Mutations in a minibinder against a small secreted protein from Hypocreales

Target sequence: MQFSTLPLLAALTASVASASQMQINYYSDVCSSYEGQVDVTWATNIYNGKDNCYNYHFGNYANIANCNTGDGCRCNFYNSDNCQNYSGYTASGTGNCIPVANARSFECWYGSN

Starting binder sequence: MKLRKVIFIYPDGRQIVPHVLEDKLDPIYIDGTEPVKFSDDTAIVNGKTYTRYEEDGTIIIYLD

The predicted pose of the binder on its target:
Amino acid sequence: MQFSTLPLLAALTASVASASQMQINYYSDVCSSYEGQVDVTWATNIYNGKDNCYNYHFGNYANIANCNTGDGCRCNFYNSDNCQNYSGYTASGTGNCIPVANARSFECWYGSN
Amino acid sequence: MKLRKVIFIYPDGRQIVPHVLEDKLDPIYIDGTEPVKFSDDTAIVNGKTYTRYEEDGTIIIYLD
Repeated sequence: MQFSTLPLLAALTASVASASQMQINYYSDVCSSYEGQVDVTWATNIYNGKDNCYNYHFGNYANIANCNTGDGCRCNFYNSDNCQNYSGYTASGTGNCIPVANARSFECWYGSN
Repeated sequence: MKLRKVIFIYPDGRQIVPHVLEDKLDPIYIDGTEPVKFSDDTAIVNGKTYTRYEEDGTIIIYLD
């Protein structure tokens, strides 16, 4: 793969590598009726980094469907904007299905925490 | 199933980029408790009207 910043280099390369990437899937049912996803490219190794919170909600259930780090992926879901009022649910690694119907914000990070 | 890419861009440059089924655009919530309402030229986000930009099938909303 190559960088393609100008037309003179027509190449597919790993663009700017983020620290890591994860994918959150959203579902209408218990992680079985897919409705959409968010690709998380902003997460850091720092728990509760202030630029890590997004006031986004979708669907009724969610899991981390793809986690490209050795130490795992984590997302906390909150019932208020600005990552306030922790819902009691954290998505950890791949395969954990959590209810998000009442969530209003979330933050993600990498590591075992 | 057909996914629609949406980019919400904040003034500080941060982005969130959902991909949702085409018929599920309306249950998107961002920065509030009202679902985003998309029309041909606009998106209403929590009662405020934003211009709906479109590039190659991707919906782009510049939030303020």

All structures and binding outcomes here were predicted by computer, and none was measured.

The first mutation was P18V, in the binder's second strand, where the proline rested against target Tyr56. It tightened the predicted hold on the target, and the mutant became the parent sequence. Val18 touched target Val38 as well as Tyr56, and neighboring binder Val17 gained packing and a backbone hydrogen bond with target Asp39. Valine suits a strand better than proline, so it probably helped this edge pair with the target.

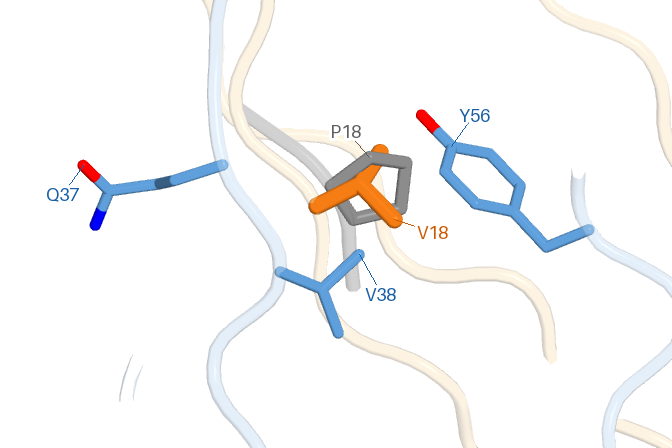
P18V beside target Gln37, Val38 and Tyr56, with the old side chain gray, the new one orange and target residues blue. Throughout, dashed lines are the polar contacts of just the one model drawn; the text counts only contacts that most of the models share.

D26G changed a binder loop residue that lay against target Glu35, Phe58 and Gly59, hydrogen bonding to Glu35 through its backbone despite their like charges. The mutation greatly impaired predicted binding. Gly26 only grazed Phe58, the binder shifted, and its Tyr10 and Arg14 lost target Tyr54. Lost packing and a floppier loop may have outweighed any relief from charge repulsion.

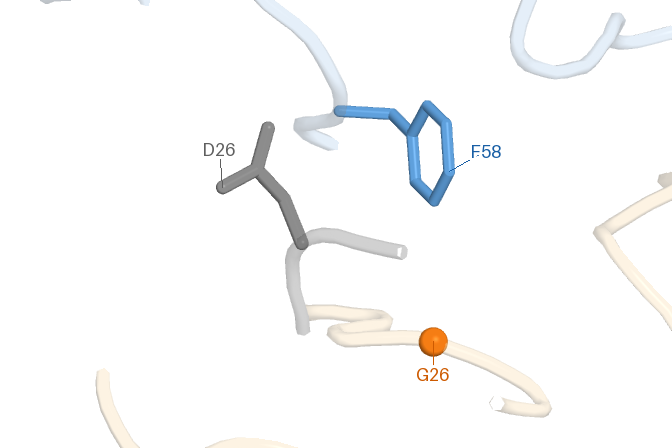
D26G near target Phe58, with the old binder overlaid on the new pose.

H19T and L21G came together in the second strand. Binder His19 had contacted target Gln37, and Leu21 target Tyr34 and Glu35, each making a backbone hydrogen bond. In the model, this mutant looked like a large step backward. Both bonds survived and Thr19 still touched Gln37, but Gly21 offered no packing, the pose moved, and binder Ile16 lost target Phe106. Removing the leucine side chain was the likelier cause, though it was not tested alone.

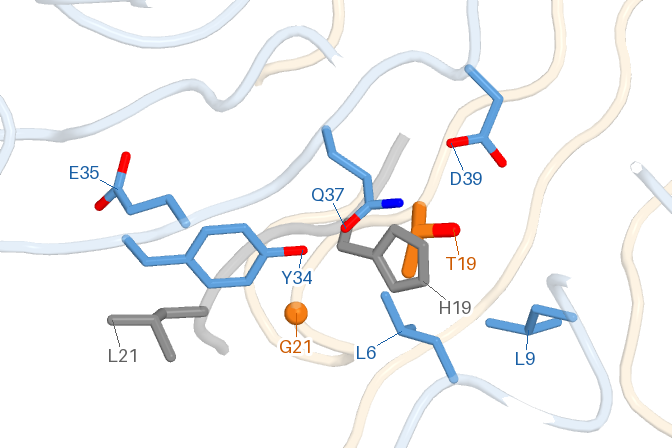
H19T and L21G with target residues including Tyr34, Glu35 and Gln37.

The next mutant combined R14K and V18F. Binder Arg14 had touched target Asp51 and Tyr54 and hydrogen bonded to the backbone of Cys53, while Val18 met target Val38 and Tyr56. The predicted hold was far looser than that of the parent sequence. No reliable binding arrangement emerged, so the contacts could not show whether the shorter lysine or the bulkier phenylalanine was responsible.

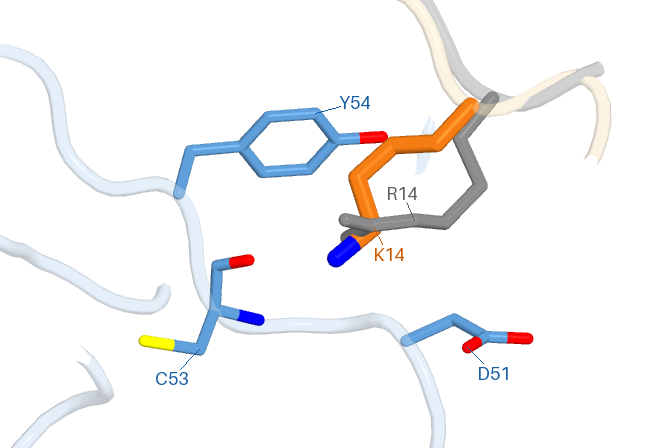
R14K near target Asp51, Cys53 and Tyr54, with the mutant overlaid on the earlier pose.

Q15M and I16Y altered adjacent strand positions. The backbone of binder Gln15 had bonded to target Tyr54, and Ile16 nestled among target Val38, Trp42, Tyr54, Tyr56 and Phe106. Introducing the pair severely weakened predicted binding, and the model could not place the binder with confidence. Tyrosine may have been too large for that hydrophobic pocket, although the methionine could also have contributed.

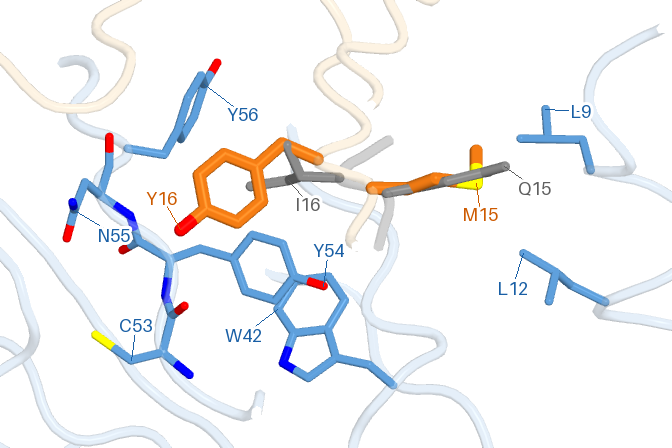
Q15M and I16Y near target Trp42, Tyr54 and Tyr56, overlaid on the earlier pose.

Y10F was paired with D31P. Tyr10, in the binder's first strand, had leaned on target Tyr54, and loop residue Asp31 made backbone and side-chain hydrogen bonds with target Asn55. The mutant looked like a major setback in the prediction, with no dependable pose. Proline lacks both a backbone NH and a polar side chain, which could have broken the link to Asn55, but the missing tyrosine hydroxyl was not ruled out.

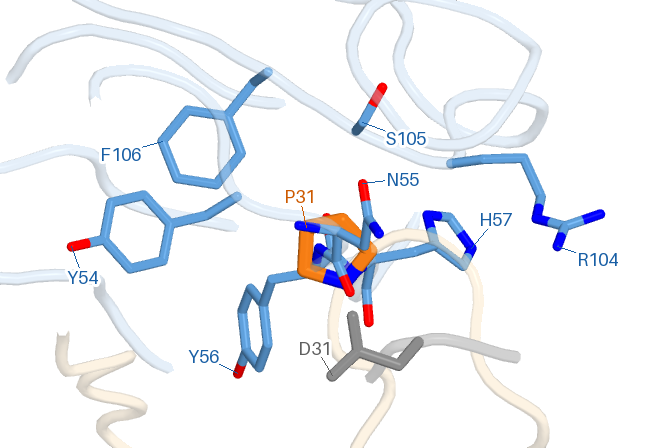
D31P near target Asn55, His57 and Arg104, overlaid on the earlier pose.

L21F replaced only the binder leucine that sat against target Tyr34 and Glu35. It left the modelled hold much looser, and the binder's placement became uncertain. Since phenylalanine is also hydrophobic, the trouble may have been shape, with a rigid ring fitting poorly where a branched chain had served.

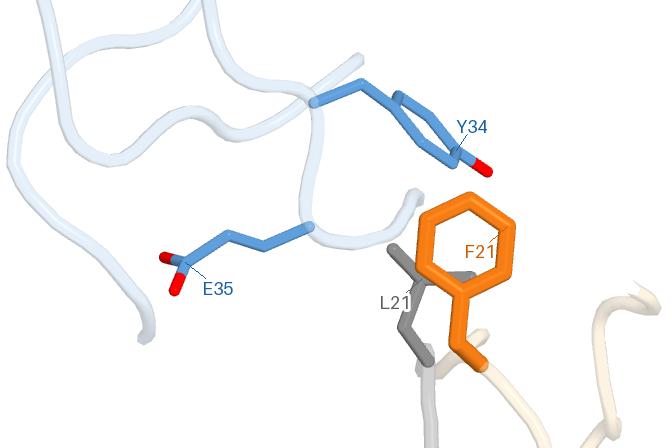
L21F beside target Tyr34 and Glu35, overlaid on the earlier pose.

I7F and D31Q changed binder Ile7, a first-strand residue without consistent target contact, and Asp31, the partner of target Asn55. Together they sharply reduced predicted binding and yielded no trustworthy pose. The longer glutamine might have misplaced the hydrogen bond, or the phenylalanine might have disturbed the binder's own fold.

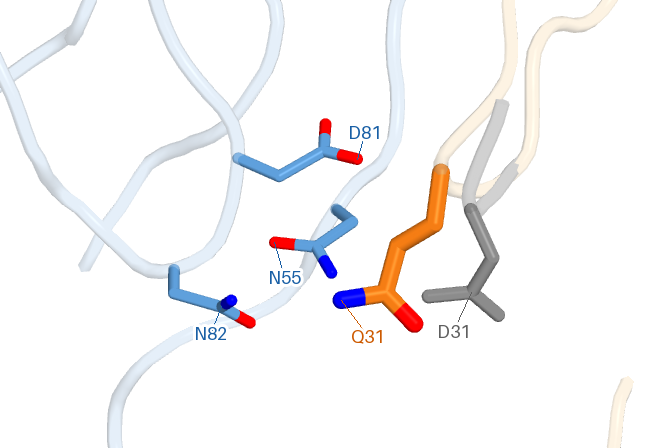
D31Q near target Asn55, Asp81 and Asn82, overlaid on the earlier pose.

K5Y changed another first-strand binder residue that had no regular contact with the target. This mutant was predicted to be a long way behind the parent sequence. Tyr5 just brushed target Asp39 and the binder moved, but the contacts did not explain so large a loss.

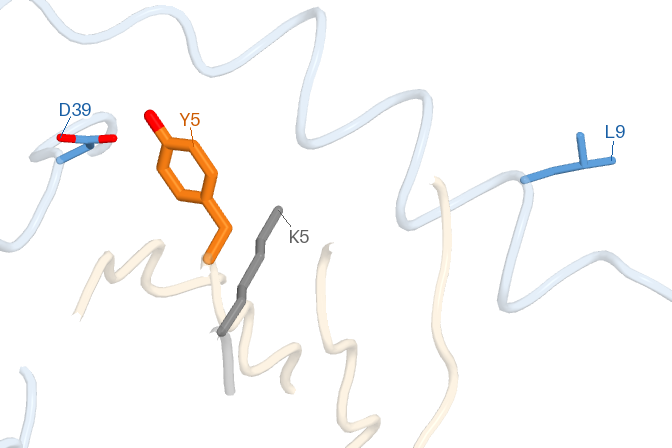
K5Y with target Leu9 and Asp39.

P27K and Y29E both lay in the binder loop. Pro27 had skimmed target His57, Phe58 and Gly59, while Tyr29 packed against His57 and shared a backbone hydrogen bond with it. The pair tightened the predicted hold, and this mutant became the parent sequence. Lys27 settled against Phe58, and Glu29 kept both His57 contacts while adding a salt bridge to target Arg104. The backbone of binder Gly32 also bonded to Arg104. Complementing that positive charge plausibly helped, though neither mutation could be credited alone.

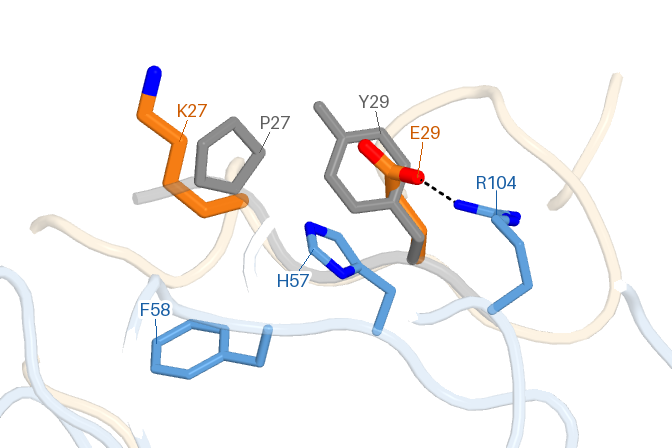
P27K and Y29E beside target His57, Phe58 and Arg104.

I28A and G32L followed in the same loop. Binder Ile28 had spanned target Tyr56 and Phe58, and Gly32 made the backbone bond to target Arg104. The mutations markedly impaired predicted binding. Leu32 preserved that bond, but Ala28 reached only Tyr56. The smaller side chain probably left Phe58 less well covered, and replacing glycine may also have strained the loop.

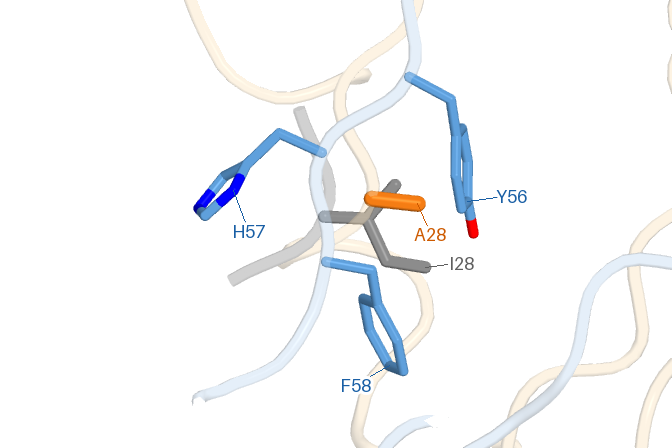
I28A beside target Tyr56, His57 and Phe58.

E29D and D31M changed two acidic binder residues, Glu29 with its contacts to target His57 and Arg104, and Asp31 with its bonds to target Asn55. The model ranked the mutant as a large step backward. Asp29 kept His57 but lost the salt bridge, and Met31 scarcely reached Asn55. Binder Gln15 lost its bond to target Tyr54, while Arg14 gained one to the backbone of target Asp51. Losing polar anchors at both mutated positions was a likely cause.

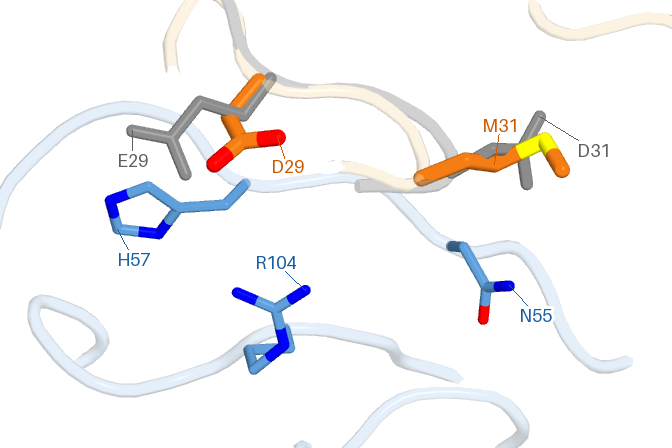
E29D and D31M near target Asn55, His57 and Arg104.

R14F replaced the binder arginine that touched target Tyr54 and bonded to the backbone of Cys53. It left the predicted hold about as it was, and was not carried forward. Phe14 gave up the bond but packed among target Trp42, Tyr47 and Tyr54. Binder Tyr10 and Gln15 lost Tyr54, and Ile16 lost target Val38, so the new aromatic packing seemed only to offset the losses.

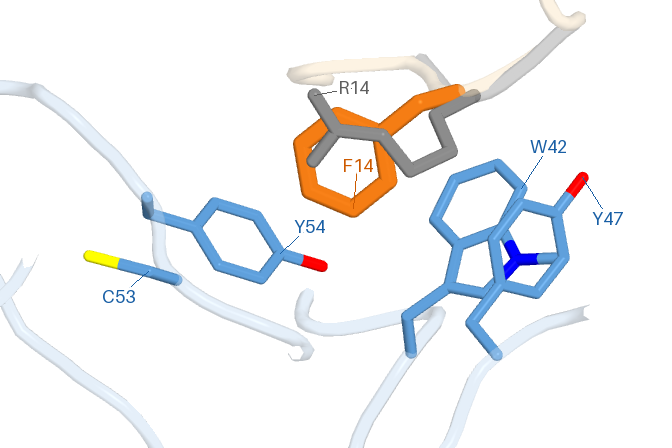
R14F near target Trp42, Tyr47, Cys53 and Tyr54, with the old binder overlaid on the new pose.

V18S changed the binder valine that, in the current parent sequence, rested on target Tyr56. Predicted binding fell steeply. Ser18 made only glancing contact with target Gln37, Val38 and Tyr56. Binder Ile30 picked up Tyr56, but Ile16 lost target Trp42 and Phe106, and Gln15 its bond to Tyr54. Merely avoiding proline was apparently not enough, and this position seemed to need a nonpolar side chain.

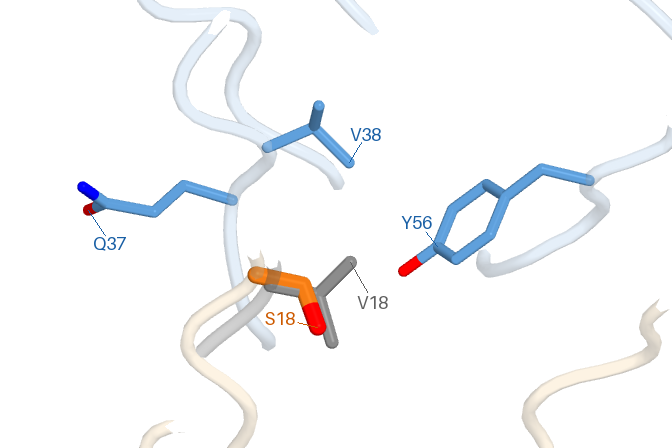
V18S beside target Gln37, Val38 and Tyr56.

V18F was then combined with E29D, changing the binder residues that met target Tyr56 and target His57 and Arg104, respectively. The mutant looked far weaker in the prediction. Phe18 reached target Val38, Tyr56 and Phe58, and this time Asp29 kept the salt bridge. However, binder Gln15 lost its bond to target Tyr54, Ile16 lost Phe106, and Val17 no longer packed against Asp39, despite new contacts from Arg14 and Val20. The large ring may have displaced its strand neighbors, though the shorter acid could have shared the blame.

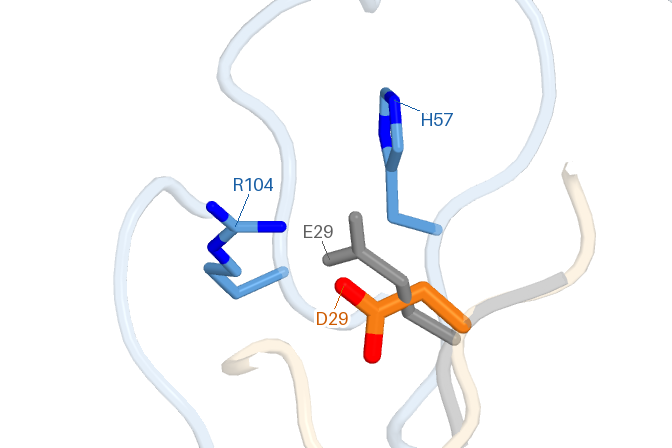
E29D beside target His57 and Arg104.

I16R and V18F altered the binder isoleucine in the target's hydrophobic pocket and the valine on target Tyr56. The modelled hold became looser. Phe18 touched target Val38 and Tyr56, but Arg16 retained only Trp42 and Tyr54 of the pocket residues. The binder shifted, its Arg14 lost target Cys53 and Tyr54, and its Gln15 lost Tyr54. A charged side chain probably suited the pocket poorly, although every mutant containing Phe18 had fallen behind.

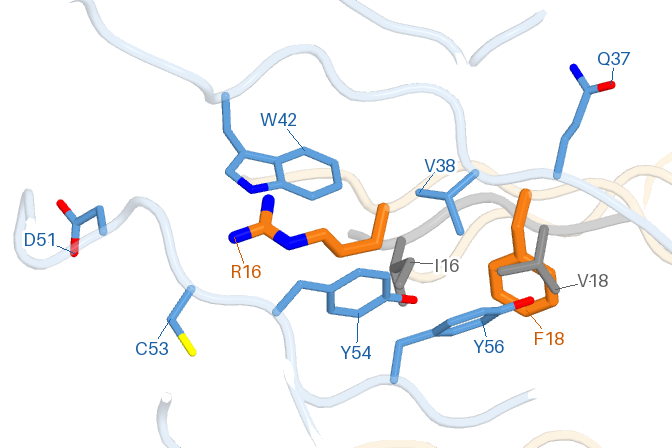
I16R and V18F among target residues including Val38, Trp42, Tyr54 and Tyr56.

The best design carried P18V, P27K and Y29E. Its interface was modelled with confidence, and its predicted binding was far better than that of the starting binder.

Final binder sequence: MKLRKVIFIYPDGRQIVVHVLEDKLDKIEIDGTEPVKFSDDTAIVNGKTYTRYEEDGTIIIYLD

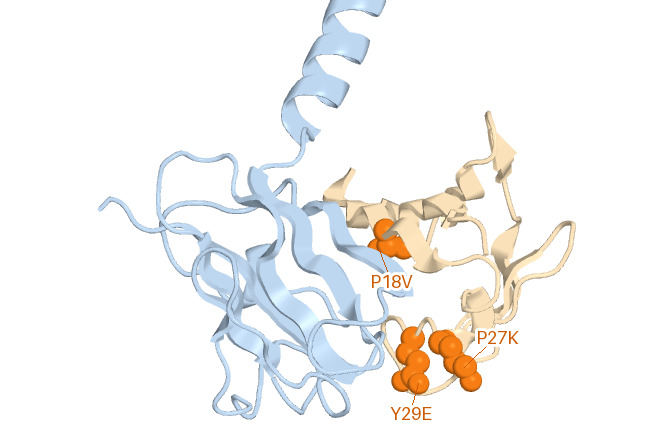
The final complex, with the target pale blue, the binder pale orange and side chains that differ from the start as orange spheres.

The predictions favored a binder strand paired through its backbone with target Glu35, Gln37 and Asp39, and lined with moderately sized aliphatic side chains. These were Ile16 in the pocket around target Trp42 and Phe106, Val18 on Tyr56, and Leu21 against Glu35. Binder position 14, beside target Tyr54, accepted arginine or phenylalanine. In the binder loop, the favored combination kept Asp26, placed Lys27 and Ile28 against target Phe58, and offered Glu29 to Arg104 and Asp31 to Asn55, followed by Gly32.

Single mutations argued against serine at binder position 18, phenylalanine at 21, glycine at 26 and tyrosine at 5, and valine outperformed proline at 18. Evidence from paired mutations was less certain, but the predictions also disfavored tyrosine or arginine at 16, phenylalanine at 18, glycine at 21, alanine at 28, aspartate at 29 and each replacement tried for Asp31.